# Designing a nanobody against a Bacillaceae universal stress protein

Target, a universal stress protein from Bacillaceae: MYKKILLASDGSNFALRAADQAIKLASLSRNAVIEVVYVVDLDTSKRDAIYYMDSDIIKEERKKRLKLTEEKIKASGVDYHSSILYGEPGPAIVTYANENKFDIVVLGSRGLNALQEMVLGSVSHKVAKRVQCPVMIVK

Starting nanobody: QVQLVESGGGLVQAGGSLRLSCAASGFTLRHQLSAWYRQAPGKEREWVAAIINVDGSTKYADSVKGRFTISRDNAKNTVYLQMNSLKPEDTAVYYCYVDNYDSYWGQGTQVTVSA

Co-folded model of the target and the binder:
């Protein structure tokens, strides 16, 4: 059914629950692949460049952010790969999803710093509005 | 294997212009974030400008807005910094930076602006 699945992850608990659902969707097909995307915005890039200045440290910190998501997919046996996008998270995900013709986009309803009372974060709202394929927003 | 090579620095009078170049090899800049940083003697390195290479969107530090322009040529795998209306306060070593999951720094190029 869904063979090319985009999973947007920022390393939050919402993203981990989204990964669980992406894995379930992928398991319905023999050859499904999950592409995990992480977006680096200008503020993150500036902070990392100035604060660490060491590429090995920056690499390790970014690896930690996605570690739980990738470990979860790896443990499931579903094929996956990861990609880094640069820019504002919403627009970057929308452009990438529409240009690469995914069967479905899966993401959490909120991100790392979202308040509990929020229904949707700004990223999930923009993705749901502008992505041309099906979108699954996971709470 | 991955290299960033800066060029275009030098000595210029206040009010003058310079164009810095940063040529990348070992990867394609198109999908990256590129930036310029600078470091004056005795000061910490500071961010100057950034560009998202795929869509061309840019941001600038307040101290250089309206005078500096960052751009890229994806076909040449090169990022530029056009520096106009230069001031003595712009004197620094300018560093090219590329964010490509790993971070990469160029060797730096000296810009000196005389009064």
């Amino acid at each position: 059914m869904y063979k090319k699945i985009l999973l947007a992850s920022d390393g939050s608990n919402f993203a981990l629950r989204a990964a669980d659902q992406a894995i379930k969707l992928a398991s319905l097909s023999r050859n499904a692949v999950i592409e995990v995307v992480y977006v680096v915005d200008l503020d993150t890039s500036k902070r990392d460049a100035i604060y660490y200045m060491d590429s090995d440290i920056i690499k390790e910190e970014r690896k930690k952010r996605l570690k739980l998501t990738e470990e979860k997919i790896k443990a499931s046996g579903v094929d996956y790969h990861s990609s880094i996008l640069y820019g504002e998270p919403g627009p970057a995900i929308v452009t990438y999803a529409n240009e690469n013709k995914f069967d479905i986009v899966v993401l959490g309803s909120r991100g790392l710093n979202a308040l509990q009372e929020m229904v949707l974060g700004s990223v999930s709202h923009k993705v749901a509005k502008r992505v041309q394929c099906p979108v699954m927003i996971v709470k | 294997q991955v290299q960033l090579v800066e060029s275009g620095g030098g000595l210029v009078q206040a009010g003058g212009s310079l164009r810095l170049s940063c040529a990348a090899s070992g990867f394609t800049l198109r999908h990256q974030l590129s930036a310029w940083y600078r470091q004056a003697p005795g000061k910490e390195r500071e961010w100057v400008a950034a560009i998202i290479n795929v869509d061309g969107s840019t941001k600038y530090a307040d101290s250089v807005k309206g005078r500096f322009t960052i751009s890229r040529d994806n076909a040449k795998n090169t990022v530029y910094l056009q520096m106009n209306s230069l001031k003595p306060e712009d004197t620094a070593v300018y560093y090219c930076y590329v964010d490509n999951y790993d971070s990469y720094w160029g060797q730096g190029t000296q810009v000196t602006v005389s009064a």

The site spans a helical stretch of the target, including Leu42, Ser45, Ala49 and Arg62, and a strand carrying Ile84 and Tyr86. The nanobody meets it with its CDR loops and framework. Numbering is sequential along each chain, and mutations are always in the binder. All structures and binding effects here are computed rather than measured.

## 1. What does Tyr101Ser do in CDR3?

Tyr101Ser is predicted to improve binding and becomes the running best. Tyrosine rests against target Lys59 and Ile84, with backbone hydrogen bonds to Arg62 and Tyr86. Serine keeps only the Tyr86 bond. The ring seems dispensable, though these losses do not explain a gain.

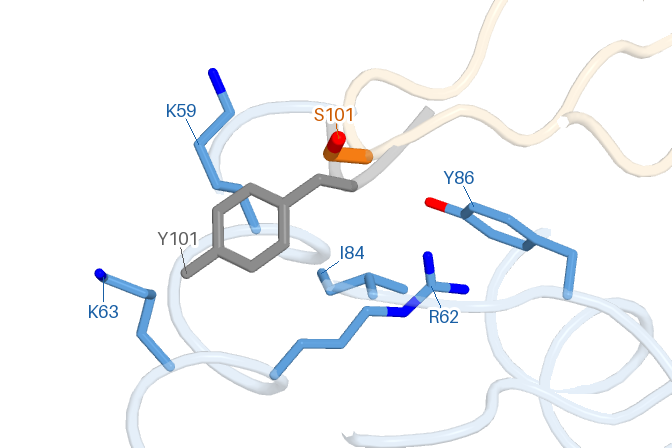
Tyr101Ser near target Lys59, Arg62, Ile84 and Tyr86, with the old side chain gray, the new one orange and the target's residues blue. Each close-up shows one of several predicted models, with close polar atoms joined by dashes; some don't hold up in repeat predictions, and the text doesn't count them.

## 2. What happens with Val54Leu in CDR2?

Val54Leu ranks about level and is set aside. Valine has no stable contact, and the longer leucine only grazes target Thr95. Binder Asn100 gains packing against target Tyr86, while binder Leu33 and Ile52 lose theirs.

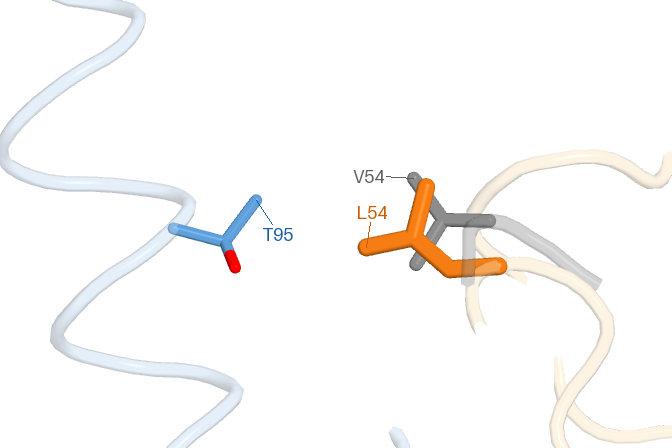
Val54Leu beside target Thr95.

## 3. How do Gln32Thr and Ser101Trp fare together?

Gln32Thr with Ser101Trp gives a predicted gain, and both are carried forward. In CDR1, either residue at 32 merely brushes target Tyr86. Tryptophan's broad ring lies against target Lys59, Arg62, Leu66 and Ile84, and binder Asp99 gains hydrogen bonding to Tyr86. This variant alone cannot apportion the credit.

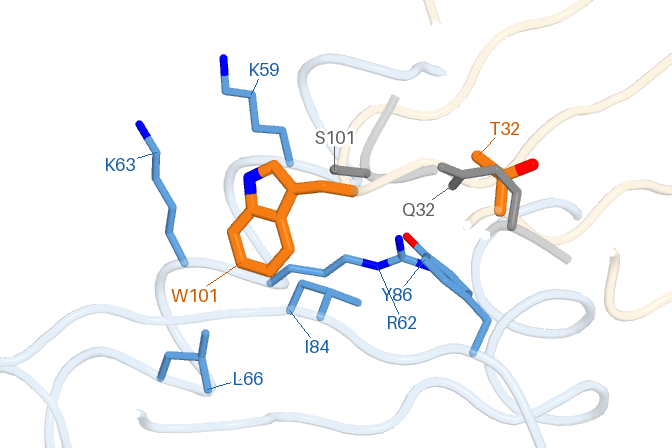
Ser101Trp and Gln32Thr with target Lys59, Arg62, Leu66, Ile84 and Tyr86.

## 4. What follows from Trp101Ser?

Trp101Ser leaves the ranking essentially unchanged, so tryptophan stays. Serine gives up the ring's packing but keeps the backbone bond to target Tyr86, and binder Arg30 gains a salt bridge to target Glu99. The tie suggests that Thr32 drives the previous gain, though its faint contact does not show how.

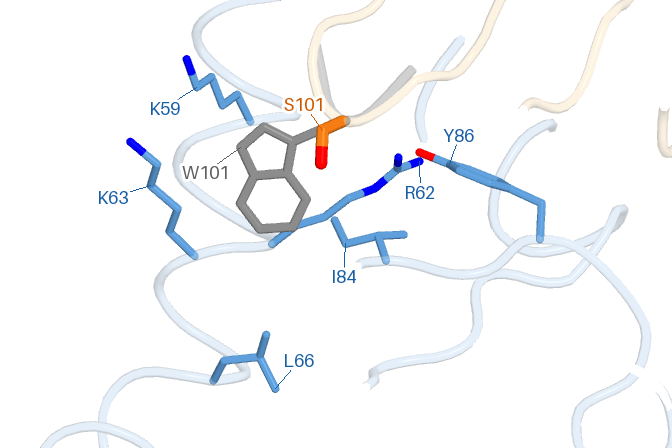
Trp101Ser with target Lys59, Arg62, Leu66, Ile84 and Tyr86.

## 5. What about Thr32Gln with Ile52Thr?

Thr32Gln with Ile52Thr ranks lower and is dropped. Position 32 still only skims target Tyr86. In CDR2, isoleucine packs against target Tyr86 and Gly87, whereas the smaller, polar threonine finds no lasting partner. Lost nonpolar contact, the return of glutamine, or both may be responsible.

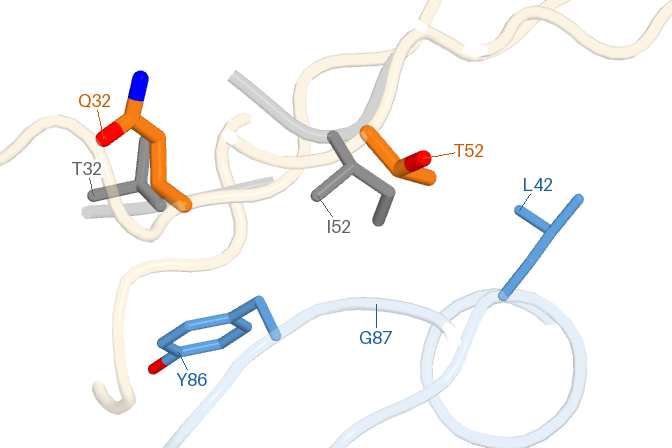
Ile52Thr and Thr32Gln near target Leu42, Tyr86 and Gly87.

## 6. How do Leu33Ile and Ile52Val compare?

Leu33Ile with Ile52Val brings no clear predicted change and is not kept. In CDR1, isoleucine retains leucine's contacts with target Leu42, Ser45 and Tyr86, adding Val40 and Asp41. Valine trades target Tyr86 for Leu42 and keeps Gly87. This patch appears to tolerate similar aliphatic side chains.

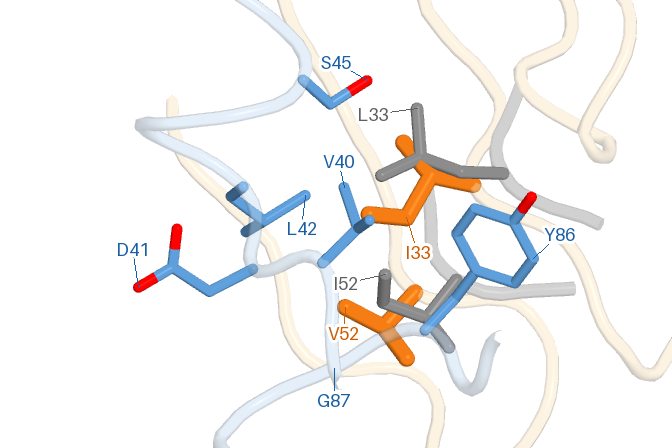
Leu33Ile and Ile52Val among target Val40, Asp41, Leu42, Ser45, Tyr86 and Gly87.

## 7. What comes of Asp99Ser and Asn100Gly?

Asp99Ser with Asn100Gly, both in CDR3, causes a large predicted loss and is rejected. Aspartate forms a salt bridge with target Arg62 and hydrogen bonds with Ser45 and Tyr86. Neutral serine holds only Tyr86, and glycine loses asparagine's backbone bond to that residue. The nanobody adopts a different pose, perhaps for want of its charged anchor.

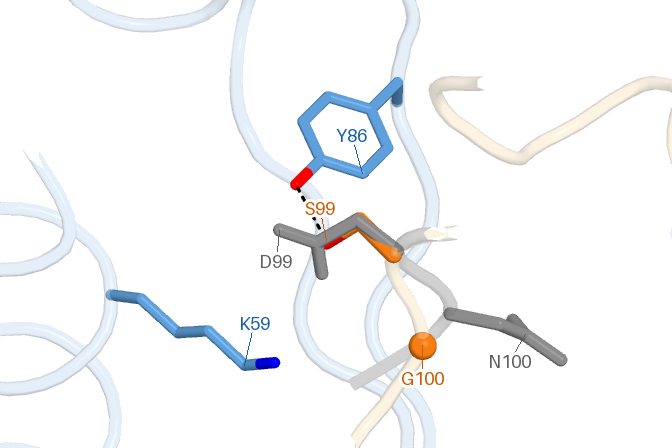
Asp99Ser and Asn100Gly near target Lys59 and Tyr86, with the old binder overlaid on the new pose.

## 8. Where do Ala50Trp and Asp99Ile lead?

Ala50Trp with Asp99Ile ranks far worse and is discarded. No reliable pose emerges. Alanine in CDR2 sits just within reach of target Leu42, where tryptophan might not fit, and isoleucine cannot supply aspartate's charge or side-chain hydrogen bonds. Either could contribute.

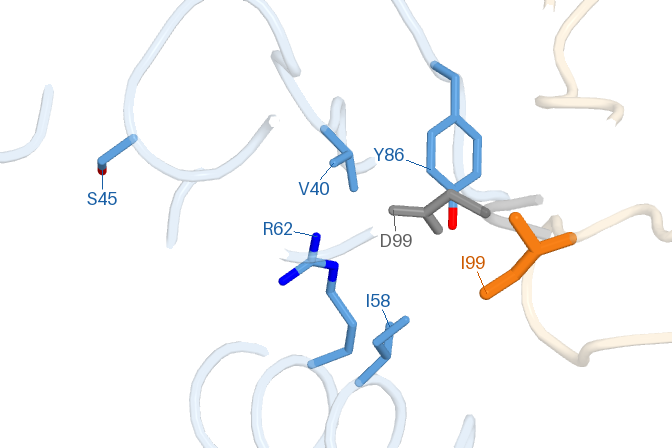
Asp99Ile with target Ser45, Arg62 and Tyr86.

## 9. What do His31Tyr, Tyr97Phe and Trp101Tyr do?

With His31Tyr, Tyr97Phe and Trp101Tyr, the modelled interface deteriorates, and none is kept. In a different pose, CDR1's Tyr31 reaches target Leu85, Thr95, Tyr96 and Glu99, where histidine only brushes Tyr86. CDR3's Phe97 loses the contact with target Ala49, and Tyr101 moves toward target Glu70 and Ser82. New contacts evidently need not mean a better rank.

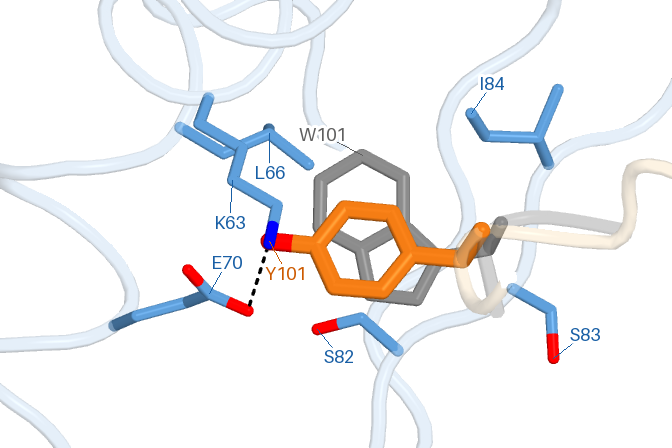
Trp101Tyr near target Glu70, Ser82 and Ile84, with the old binder overlaid on the new pose.

## 10. What is the effect of Lys59Arg and Asp99Glu?

Lys59Arg with Asp99Glu is predicted to impair binding severely and is dropped. Binder position 59, in CDR2, leaves target Leu42 for Tyr51. Glutamate preserves the salt bridge to target Arg62 but loses Ser45. The pose shifts, and framework Tyr37 and Trp47 part from target Ala49 and Lys46. Length may matter as well as charge, though neither mutation is isolated.

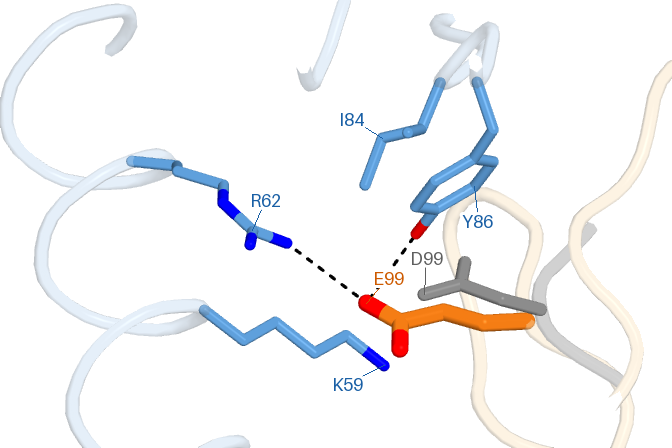
Asp99Glu with target Lys59, Arg62, Ile84 and Tyr86, with the old binder overlaid on the new pose.

## 11. How do Leu29Ser, Asp55Gly and Asn100Thr perform?

Leu29Ser, Asp55Gly and Asn100Thr together rank higher and form the new running best. Positions 29 in CDR1 and 55 in CDR2 have no stable target contact before or after, and threonine keeps asparagine's backbone bond to target Tyr86. Binder His31 now settles against target Leu85 and Tyr96, hinting at an indirect effect on loop shape.

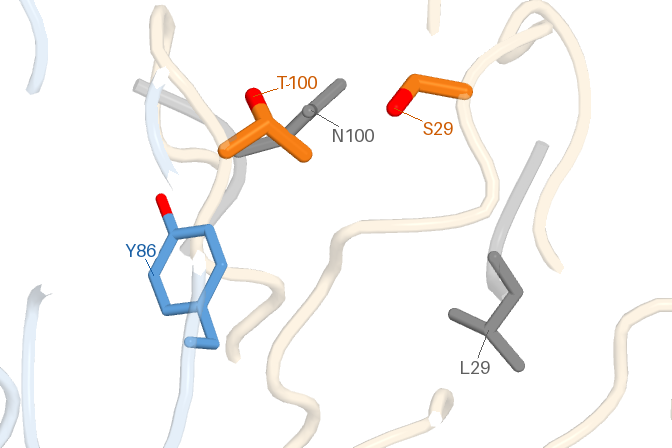
Asn100Thr and Leu29Ser, shown with target Tyr86.

## 12. What does Val54Leu do in this background?

Val54Leu now gives a predicted loss, so valine stays. Neither side chain holds a lasting contact, and binder Trp101 regains a backbone bond to target Arg62. The contacts leave the decline unexplained.

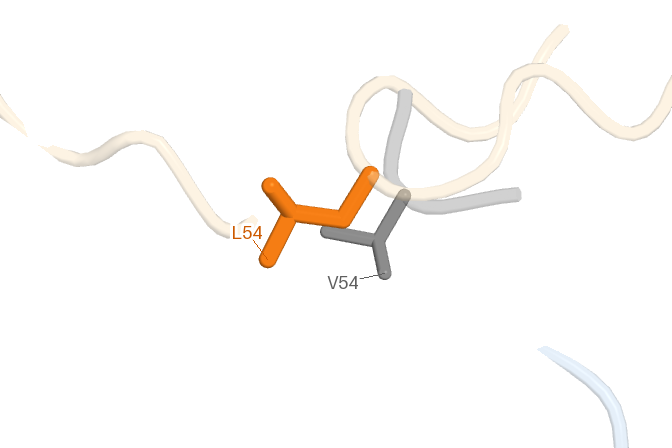
Val54Leu, with no target residue near enough to draw.

## 13. What happens with Asp99Ser alone?

Asp99Ser ranks far lower and is rejected. The nanobody can no longer be placed with confidence. This isolates position 99, suggesting that the interface depends on a carboxylate linking target Arg62, Ser45 and Tyr86, a job serine's short, neutral hydroxyl cannot take over.

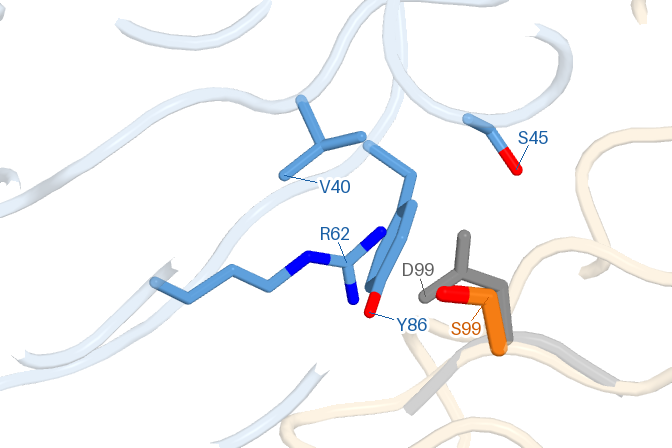
Asp99Ser with target Ser45, Arg62 and Tyr86, with the variant overlaid on the earlier pose.

## 14. What about Lys59Met, Asp99Tyr and Ser103Pro?

Lys59Met, Asp99Tyr and Ser103Pro bring a steep predicted loss and are discarded, again without a dependable pose. They replace a residue touching target Leu42, the acid paired with target Arg62, and a CDR3 serine whose backbone bonds to target Ser55. Proline lacks a backbone hydrogen to donate, but losing aspartate could be enough.

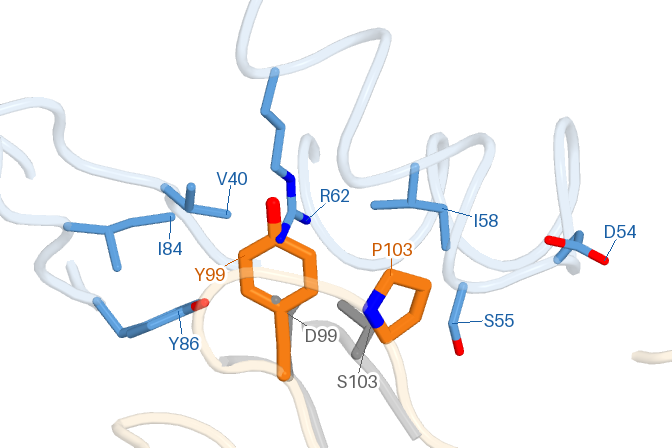
Asp99Tyr and Ser103Pro near target Ser55, Ile58, Arg62 and Tyr86, with the variant overlaid on the earlier pose.

## 15. How do Arg30Met and Tyr97Asn fare?

Under Arg30Met and Tyr97Asn the modelled interface deteriorates sharply, and neither is kept. Uncharged methionine in CDR1 forfeits the salt bridge to target Glu99. Asparagine loses tyrosine's packing on target Ala49 and only grazes Ser45. Binder His31 also leaves target Leu85 and Tyr96. Both the lost charge and the lost ring are plausible causes.

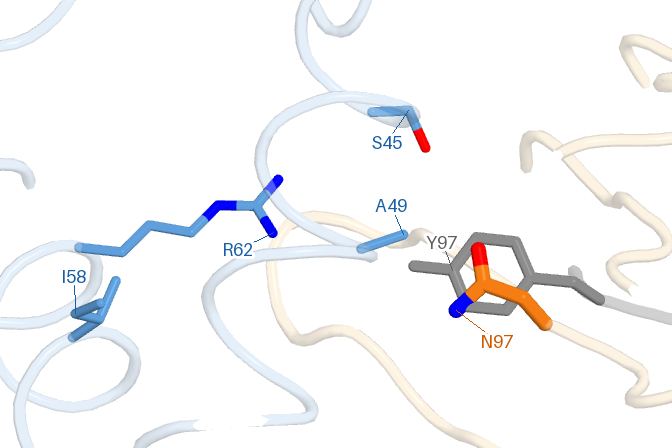
Tyr97Asn among target Ser45, Ala49, Ile58 and Arg62.

## 16. What does Leu33His change?

Leu33His ranks much worse and is dropped. Histidine hydrogen-bonds to the target backbone at Val40 and Gly87 but gives up leucine's packing against Leu42 and Tyr86. Given that isoleucine is tolerated in variant 6, this spot seems to favor aliphatic packing over polar bonds.

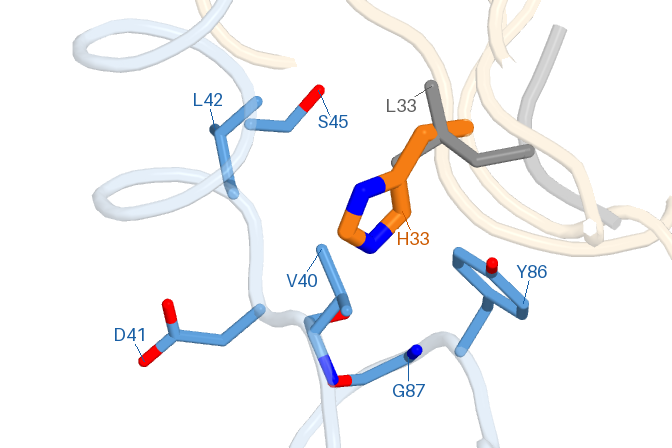
Leu33His among target Val40, Leu42, Ser45, Tyr86 and Gly87.

## 17. What does Trp101Ser do in this background?

Trp101Ser is predicted to improve binding here and is kept. Tryptophan's packing on target Lys59 and Ile84 disappears, and serine scarcely reaches Tyr86. Meanwhile binder Arg30, His31 and Ala50 gain packing against target Glu99, Thr95 and Leu42, respectively. A smaller residue may let the other loops settle, although the tie in variant 4 shows that any benefit depends on context.

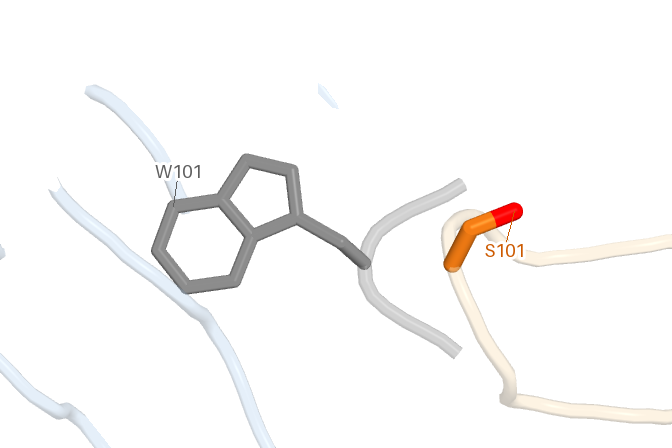
Trp101Ser, with the old binder overlaid on the new pose and no target residue near enough to draw.

## What does this target want from a binder?

Variant 17 is the overall best, ranking far above the start with a confidently predicted interface. It carries Leu29Ser, Gln32Thr, Asp55Gly, Asn100Thr and Tyr101Ser.

Final nanobody: QVQLVESGGGLVQAGGSLRLSCAASGFTSRHTLSAWYRQAPGKEREWVAAIINVGGSTKYADSVKGRFTISRDNAKNTVYLQMNSLKPEDTAVYYCYVDTSDSYWGQGTQVTVSA

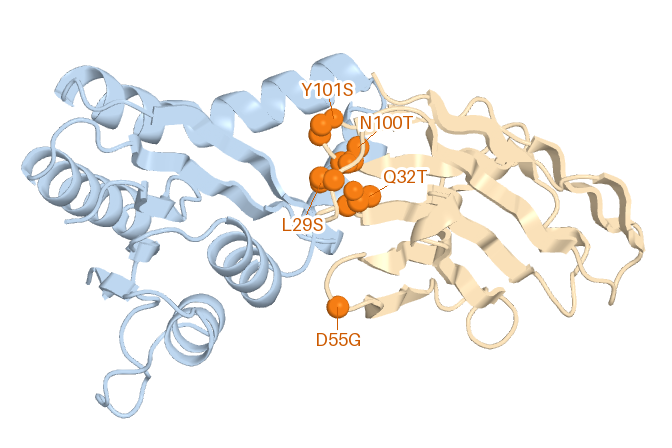
The final complex, with the target pale blue, the binder pale orange and side chains that differ from the start as orange spheres.

The predictions favor aspartate at binder position 99, facing target Arg62, Ser45 and Tyr86, and an aliphatic residue at 33 against target Leu42. With less certainty, since these change only in combinations, they favor a nonpolar residue at 52 by target Gly87, tyrosine at 97 on target Ala49, and arginine at 30 opposite target Glu99. Threonine suits 32, and a small serine suffices at 101.

Binder His31 adds packing around target Leu85 and Tyr96, and binder Asp102 pairs with target Lys59. Framework Tyr37, Arg45, Trp47 and Trp105 cover the target from Lys46 to Met53, though neither they nor Asp102 are varied.

The predictions argue against replacing Asp99, putting histidine at 33, or adding bulk at 54 or 101 simply to gain contacts.